Mutations in a nanobody designed against a tail assembly chaperone

The target is a tail assembly chaperone E/41/14-like protein from Novosphingobium. Its site combines a stretch of strand with a helical surface bearing both acidic and nonpolar residues.

Target sequence: MTDTTPAPAQAPASKSVVVTLAEPIKREGGDIASLTIRKPKGGDLRGTKLTDLVAADVDAVAKVIPRITTPAIVAHEFYGLEADDFAEVVGTVVGFFLNQAQREAMQAMTAA

Starting nanobody sequence: EVQLVESGGGLVQPGGSLRLSCAASGFTDIFLTDSWVRQAPGKGLEWIGRIRKSGLAYYNPSLKSLVTISRDNSKNTLYLQMNSLRAEDTATYYCAKSWGGLQYGGDAEDFVYWGQGTTVTVSS

Modelled complex:
Amino acid sequence: MTDTTPAPAQAPASKSVVVTLAEPIKREGGDIASLTIRKPKGGDLRGTKLTDLVAADVDAVAKVIPRITTPAIVAHEFYGLEADDFAEVVGTVVGFFLNQAQREAMQAMTAA
Amino acid sequence: EVQLVESGGGLVQPGGSLRLSCAASGFTDIFLTDSWVRQAPGKGLEWIGRIRKSGLAYYNPSLKSLVTISRDNSKNTLYLQMNSLRAEDTATYYCAKSWGGLQYGGDAEDFVYWGQGTTVTVSS
Repeated sequence: MTDTTPAPAQAPASKSVVVTLAEPIKREGGDIASLTIRKPKGGDLRGTKLTDLVAADVDAVAKVIPRITTPAIVAHEFYGLEADDFAEVVGTVVGFFLNQAQREAMQAMTAA
Repeated sequence: EVQLVESGGGLVQPGGSLRLSCAASGFTDIFLTDSWVRQAPGKGLEWIGRIRKSGLAYYNPSLKSLVTISRDNSKNTLYLQMNSLRAEDTATYYCAKSWGGLQYGGDAEDFVYWGQGTTVTVSS
């Protein structure tokens, strides 16, 4: 059977997402085949603007990625991701902000 | 703009198989991911799985042996193959889109776009 195996299930205590890499990141000492991406905290956003992150600004996301990935990856590894892996990683980071913002916007509309 | 339309639901006998389709139209951001979700009568939402543009799929572990998600990018269509169906698989099945990788236990609020659903009834 040659189906795609999902990343291991993890009940996120801090809302982490596991991303399987279709093309592993090459490293001495072993390739990185998956990344765990946790929800950023305020300190993780230093040096970036929230508006850039929700707009999926690639350079802003690149600053945050090393701070929130396990194993931690560096900017050039992020920029070198295959396009589908790149979209998954960026979409995950954006999702931490936009899904919450959508919920808050809906609550504000109904509270009025 | 974005529309998701499920099809392929119906009555099926226990032990049977069924393939659902989800046709998508309209512009979608490349960062959105595609999921199948179901809701049995009187129950909460249950995430089935999701699939990336590459075809790489993620599954709810409790359903992994029963389902296969696939896609045809040329038709902008998502599929859910279900095998060995049981009465407890009776539900409305939805395709949905969200930002980022939503895995296990997603709430309705986590999905940006929803289809109208297609009903599957497993009964003799």

Residues are numbered sequentially along each chain, not by an antibody scheme, and the binder's three variable loops are called CDR1, CDR2 and CDR3. All structures and changes in binding are computed predictions, unconfirmed by measurement. Each mutant is made from the running best, initially the starting nanobody, and its mutations are carried forward only if it ranks higher.

The first mutation, p.Tyr104Ile, replaces a CDR3 tyrosine that has no stable contact with the target. Where it is made, predicted affinity is preserved. Isoleucine only grazes target Pro8 and Gln10, and the binder shifts, parting its Trp99 from target Asn99. The aromatic ring appears dispensable.

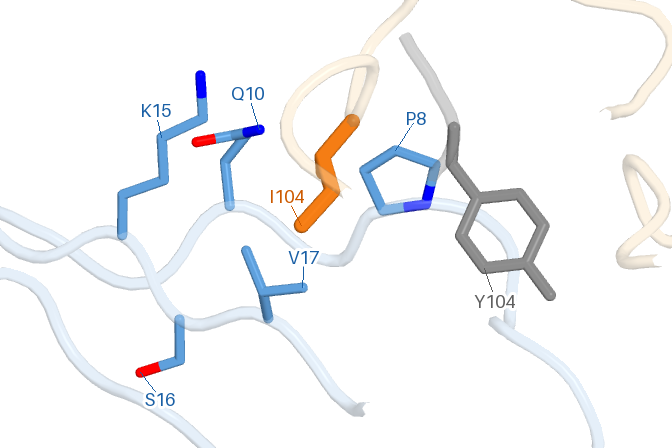
The p.Tyr104Ile site, with the old binder laid onto the new pose, shows the old side chain in gray, the new in orange, and target Pro8, Gln10 and Lys15 in blue. Only one of the repeated predictions is pictured each time, with dashes for its possible hydrogen bonds; the text counts only contacts that most of the models share.

In CDR2, p.Arg52Leu removes an arginine that forms salt bridges with target Asp84 and Asp85, rests against Asp84 and Glu88, and hydrogen-bonds to the Thr20 backbone. This mutant's computed affinity comes out behind the running best. Leucine still lies against target Asp84 and Glu88, but it offers neither charge nor side-chain hydrogen bonds, which probably explains the loss.

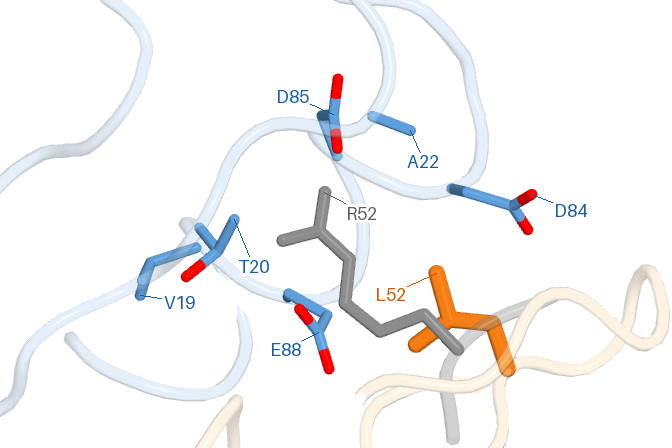
Mutation p.Arg52Leu beside target Thr20, Asp84, Asp85 and Glu88.

The mutation p.Val112His alters a CDR3 valine that just brushes target Asn99 and Gln102. Modelled binding strength seems level with the running best. Histidine settles against target Gln102, but the binder moves, and its Phe31, Tyr58 and Trp99 lose contacts. Gain and losses may cancel.

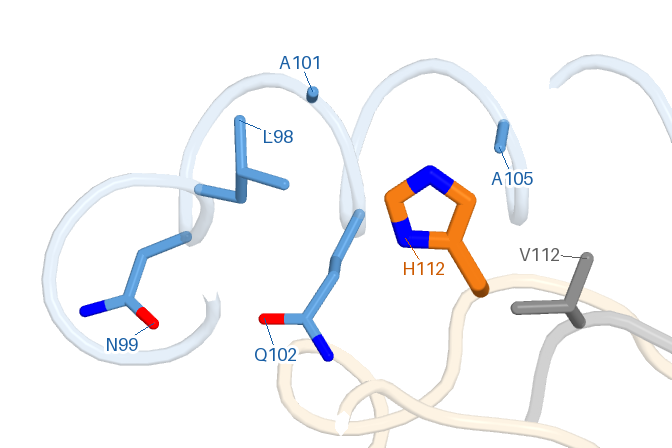
Mutation p.Val112His near target Asn99 and Gln102.

With p.Arg52Gly, the side chain that reaches target Thr20, Asp84, Asp85 and Glu88 is deleted altogether. Following this mutation, predicted binding is reduced. Glycine scarcely reaches target Glu88, and in the shifted pose binder Ser54 loses its hydrogen bond to target Asp84. As with leucine, the likely cost is leaving the acidic patch without this positive partner.

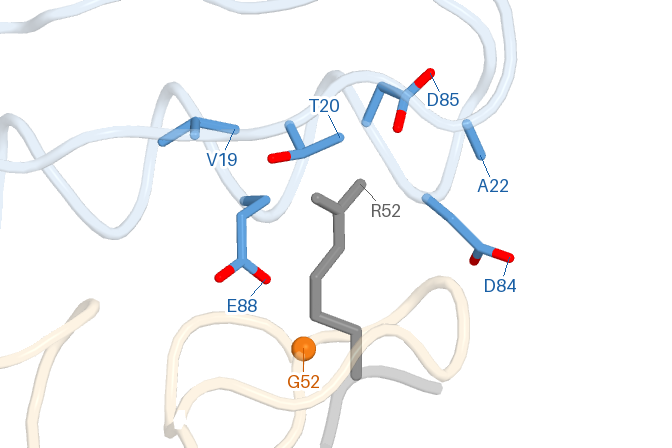
Mutation p.Arg52Gly with target Thr20, Asp84, Asp85 and Glu88.

In CDR1, p.Ile30Val shortens a residue in glancing contact with target Ala87. With this change, expected affinity holds. Valine makes the same faint contact, while a shift pairs binder Arg52 with target Glu88 and breaks the backbone hydrogen bond from binder Trp99 to target Asn99. The extra carbon seems to contribute little.

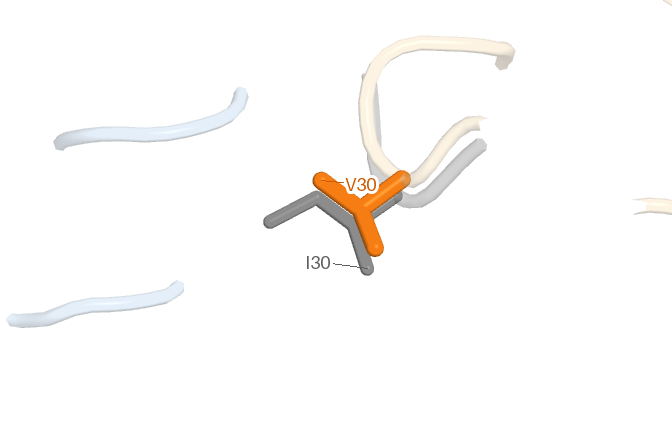
Mutation p.Ile30Val, with no target residue near enough to draw.

The next mutant combines p.Arg50Met, p.Ser54Thr, p.Tyr58Glu and p.Glu109Asp. Beforehand, binder Arg50 forms a salt bridge with target Glu88, Ser54 hydrogen-bonds to target Asp84, Tyr58 lies on target Thr20 and bonds to its backbone, and Glu109 touches target Arg103. Set against the running best, predicted affinity comes out even.

Methionine gives up the salt bridge, threonine keeps the bond to target Asp84, glutamate bonds to target Thr20, and aspartate pairs with target Arg103. The binder also moves, so that its Thr33 bonds to target Glu88 and its Leu102 meets target Gly95 and Phe96. These gains may offset the losses, though the individual effects cannot be separated.

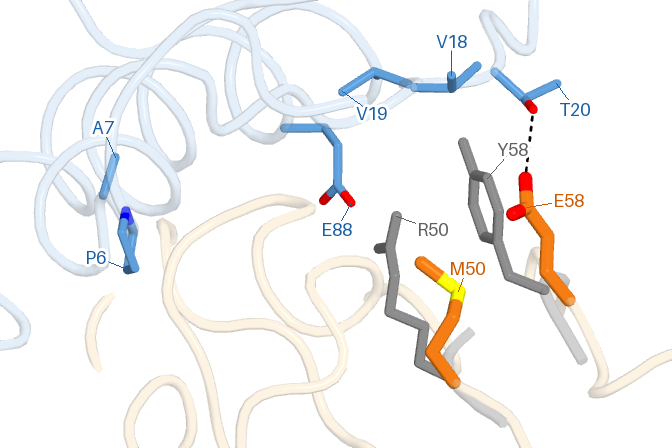
Mutations p.Tyr58Glu and p.Arg50Met with target Thr20 and Glu88.

The CDR3 mutation p.Gln103Ile replaces a glutamine that hydrogen-bonds to the backbone of target Val18. Computed binding appears to match the running best. Isoleucine finds no lasting partner, but a shift brings binder Leu102 onto target Phe96 and binder Tyr104 onto target Lys15, perhaps making up for the bond.

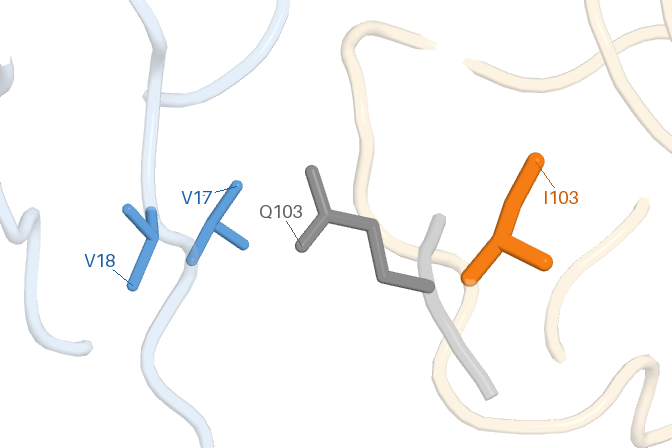
Mutation p.Gln103Ile beside target Val17 and Val18.

In p.Leu56Thr, a CDR2 leucine resting on target Thr20 and Ala22 becomes smaller and more polar. Predicted binding is unaltered. Threonine loses hold of the target, and the pose changes, shedding some other contacts while binder Arg52 gains a salt bridge to target Glu88. The leucine's packing therefore looks replaceable.

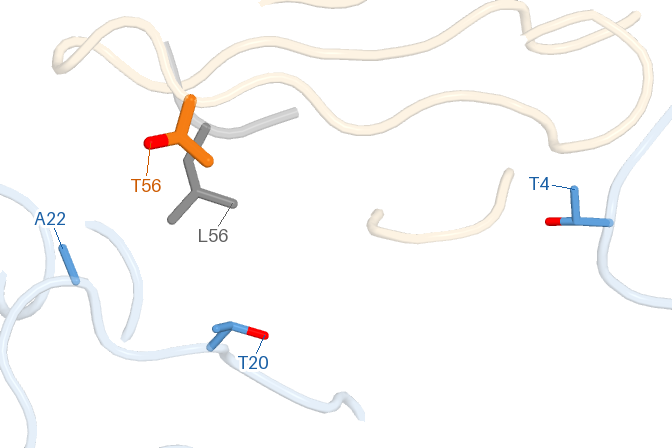
Mutation p.Leu56Thr near target Thr20 and Ala22.

The mutation p.Tyr58His exchanges the CDR2 ring that covers target Thr20 and bonds to its backbone. Where it is made, modelled affinity is maintained. Histidine only skims that threonine, and as the binder shifts, its Val112 replaces its Glu109 against target Arg103. The tyrosine's hydrogen bond is apparently not essential.

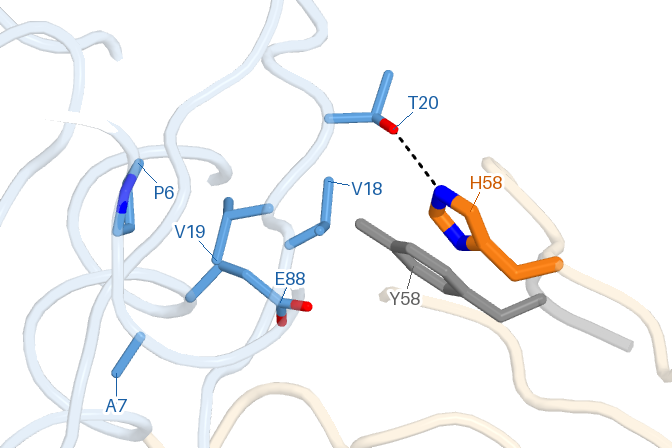
Mutation p.Tyr58His with target Val18, Val19 and Thr20.

Next door, p.Ala57Gly trims a residue with no persistent target contact. Expected affinity comes out even with the running best, which is still the starting design. Glycine likewise has no partner. Binder Gly101 gains a backbone hydrogen bond to target Glu88, possibly balancing bonds lost by binder Tyr58 and Trp99.

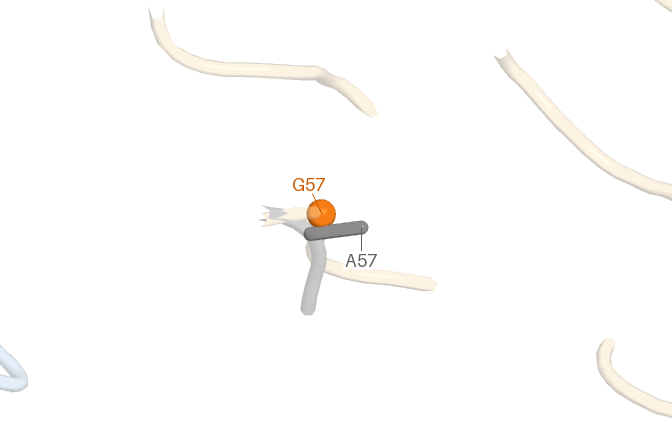
Mutation p.Ala57Gly, with no target residue within drawing range.

Another mutant joins p.Asp29Asn, p.Phe31Tyr, p.Tyr58Phe and p.Gly101Ala. Binder Asp29 has no regular partner, whereas Phe31 sits on target Ala56, Ala87, Val90 and Gly91. Binder Tyr58 engages target Thr20, and the Gly101 backbone bonds to target Thr92. Predicted binding strength is higher than for the running best, and all four mutations are carried forward.

In the adjusted pose, binder Asn29 remains free, Tyr31 covers the same nonpolar patch, and Phe58 stays on target Thr20 without the hydrogen bond. Binder Ala101 keeps its backbone bond and adds packing against target Glu88, while Trp99 leaves target Asn99. The new methyl group may fill a gap or steady the loop, but no single mutation can be given the credit.

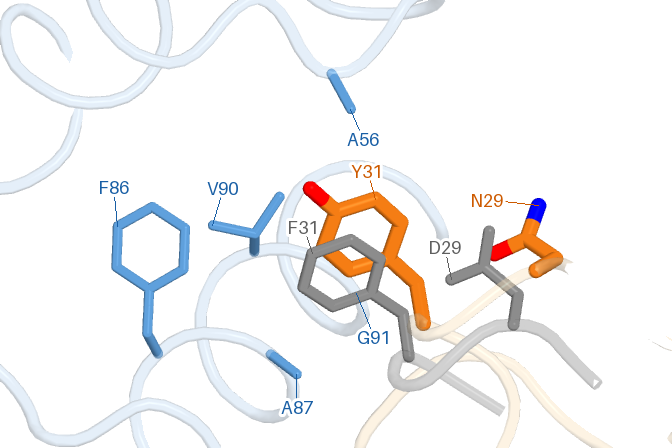
Mutations p.Phe31Tyr and p.Asp29Asn with target Ala56, Ala87, Val90 and Gly91.

On this new background, p.Trp99Asn replaces a CDR3 tryptophan lying across target Val94, Gly95 and Leu98. Following the mutation, computed binding is sharply reduced. The binder shifts, and asparagine reaches only target Gly95. A small polar amide probably cannot cover the nonpolar surface that the broad indole ring spans.

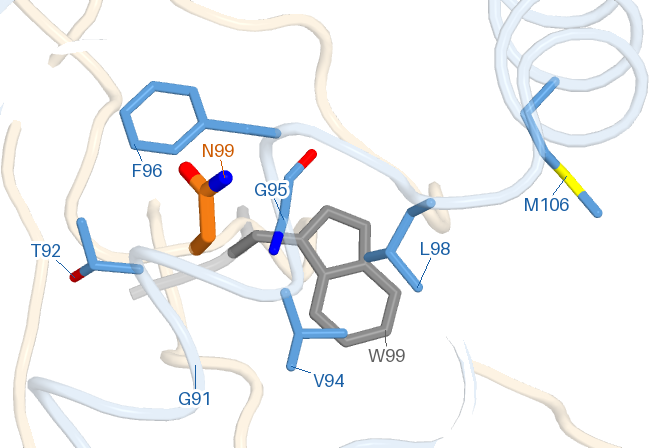
Mutation p.Trp99Asn facing target Val94, Gly95 and Leu98.

The combination p.Ile30Met, p.Arg52Phe, p.Ser54Phe and p.Ala101Val involves all three loops. Binder Ile30 grazes target Ala87, Arg52 and Ser54 engage the acidic patch around target Asp84, and Ala101 meets target Glu88 and Thr92. Where these mutations are made, predicted affinity falls steeply. No reliable pose emerges, so new contacts cannot be assigned. Placing bulky nonpolar rings against carboxylates is a plausible cause.

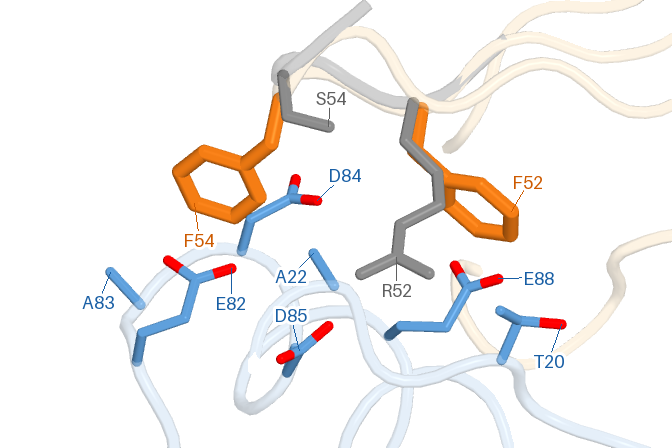
Mutations p.Arg52Phe and p.Ser54Phe, laid onto the earlier design's pose, with target Asp84, Asp85 and Glu88.

A different set comprises p.Arg52Tyr, p.Lys53Pro, p.Ser54Ala and p.Glu109Gly. Binder Arg52 pairs with target Asp84 and Asp85, Lys53 brushes target Asp84, Ser54 bonds to it, and Glu109 here touches target Gln100. Modelled affinity comes out far behind the running best. The binder cannot be placed with confidence. Losing the polar contacts probably hurts, and proline may also distort CDR2.

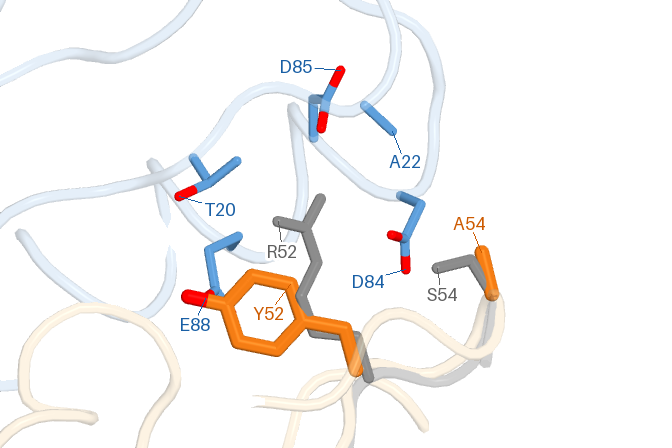
Mutations p.Arg52Tyr and p.Ser54Ala, superimposed on the earlier design's pose, with target Asp84, Asp85 and Glu88.

Made alone, p.Arg52Phe puts a ring in place of the arginine that links target Thr20 to the acidic patch. Expected binding strength is far lower than for the running best. The pose is again uncertain, but this mutation suffices for a large predicted loss, in keeping with a need for arginine's charge and hydrogen bonds.

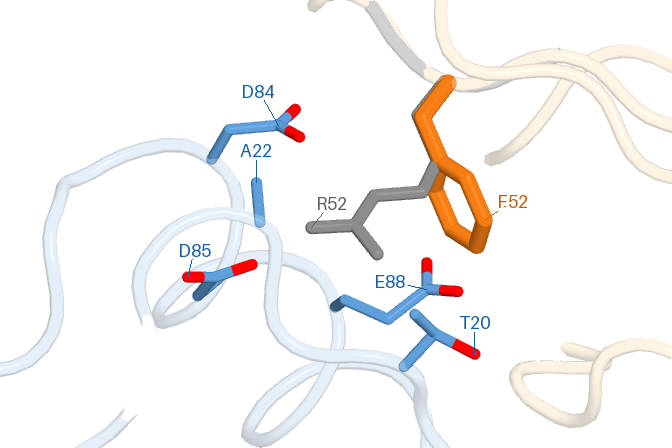
Mutation p.Arg52Phe, laid onto the earlier design's pose, with target Thr20, Asp84 and Asp85.

In CDR1, p.Tyr31Arg replaces the ring seated on target Ala56, Ala87, Val90 and Gly91. After this change, predicted binding is greatly reduced. Arginine retains most of those neighbours but loses target Ala87, and a new salt bridge from binder Arg52 to target Glu88 does not compensate. This nonpolar patch probably suits a flat ring better than a charged group that is costly to withdraw from water.

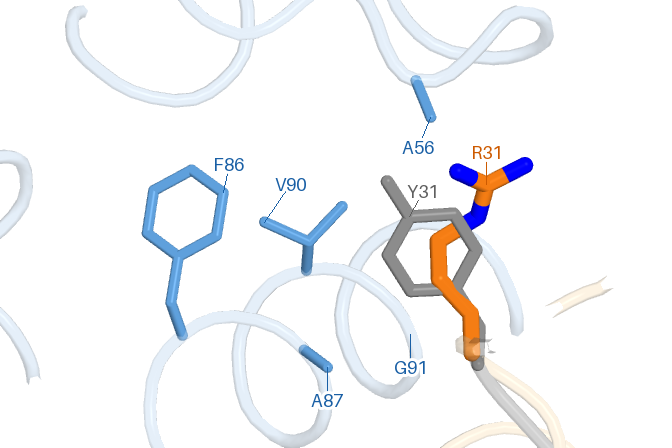
Mutation p.Tyr31Arg with target Ala56, Ala87, Val90 and Gly91.

The mutation p.Gln103Gly removes a CDR3 side chain that, in the current running best, has no settled target contact. Where it is made, computed affinity climbs, and the mutant becomes the running best. Glycine has no partner either. As the pose shifts, binder Arg52 gains a salt bridge to target Glu88 but loses packing on target Asp84, and binder Trp99 leaves target Val94. Glycine may allow a backbone shape that glutamine and isoleucine disfavor, though the contacts do not establish this.

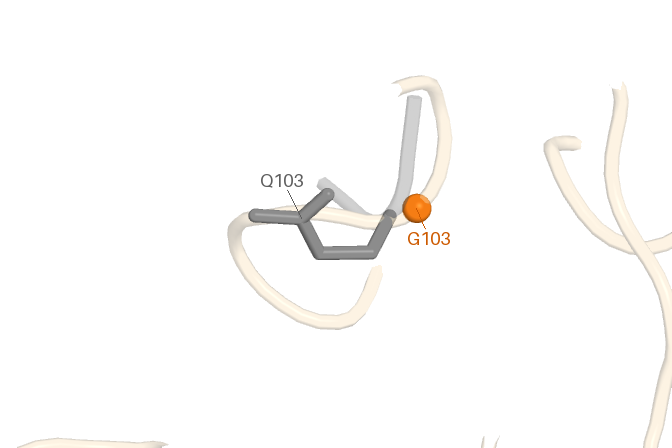
Mutation p.Gln103Gly, with no target residue close enough to show.

Beside that glycine, p.Tyr104Ala shortens a tyrosine that makes no sustained contact with the target. Predicted affinity comes out ahead of the running best, and the mutation is kept. Alanine also lacks a stable contact, while binder Arg52 regains its packing on target Asp84. The contacts explain little here. Less bulk may help the loop settle, which would fit the neutral result for the larger isoleucine, although that was on a different background.

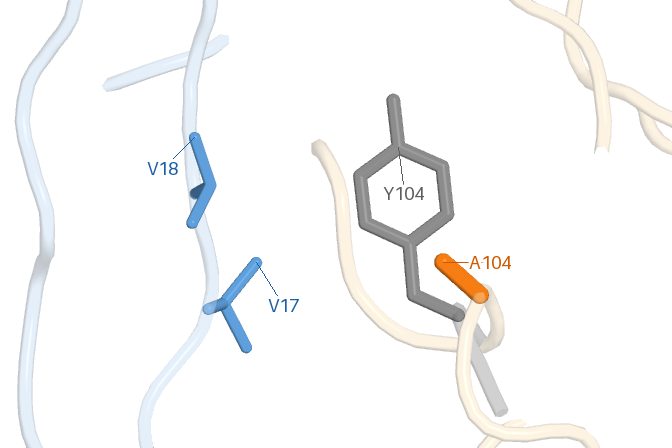
Mutation p.Tyr104Ala near target Val17 and Val18.

A further mutant carries p.Tyr31His, p.Arg50Gly, p.Arg52Gly and p.Asp107Gly. Binder Tyr31 covers the nonpolar patch, and the others form salt bridges: Arg50 with target Glu88, Arg52 with target Asp84, Asp85 and Glu88, and Asp107 with target Lys15. Modelled binding seems far weaker than for the running best. No dependable pose is obtained. Stripping away these charge pairs is a likely cause, but each mutation's share is unknown.

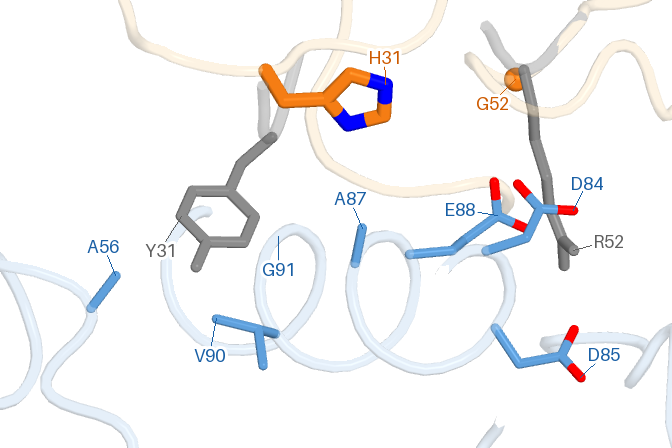
Mutations p.Arg52Gly and p.Tyr31His, overlaid on the earlier design's pose, with target Asp84, Asp85, Ala87, Glu88 and Val90.

The best design overall carries p.Asp29Asn, p.Phe31Tyr, p.Tyr58Phe, p.Gly101Ala, p.Gln103Gly and p.Tyr104Ala. Its predicted binding ranks far above that of the starting nanobody, and its interface is modelled with confidence.

Final sequence: EVQLVESGGGLVQPGGSLRLSCAASGFTNIYLTDSWVRQAPGKGLEWIGRIRKSGLAFYNPSLKSLVTISRDNSKNTLYLQMNSLRAEDTATYYCAKSWGALGAGGDAEDFVYWGQGTTVTVSS

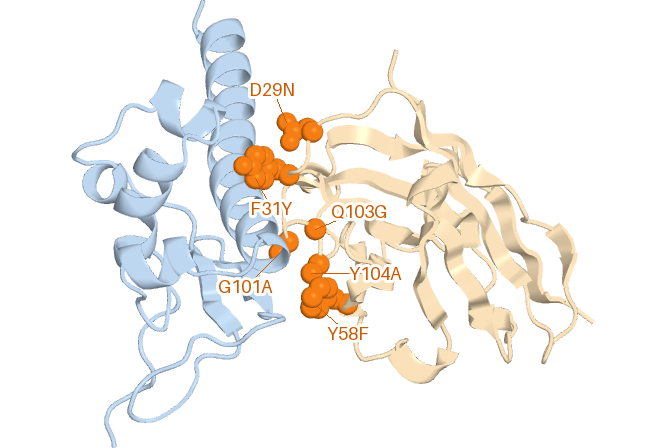
The whole final complex, with the target in pale blue, the binder in pale orange, and side chains that differ from the start as orange spheres.

Against this target, the predictions favor three anchors. Binder Arg52 supplies positive charge to target Asp84, Asp85 and Glu88 and bonds to the target Thr20 backbone. An aromatic ring at binder position 31 covers target Ala56, Ala87, Val90 and Gly91, and binder Trp99 lies across target Gly95 and Leu98.

Around these, the modelled binder places the Ser54 hydroxyl at target Asp84, Arg50 and Ala101 at target Glu88, Leu102 on target Val17, Gly95 and Phe96, and Asp107 and Asp110 at target Lys15, though none of these is tested alone. Binder positions 30, 56, 57, 58 and 112 appear tolerant, and small residues are favored at 103 and 104. The predictions argue against a nonpolar, aromatic or absent side chain at binder position 52, a positive charge at 31, and a small polar residue at 99.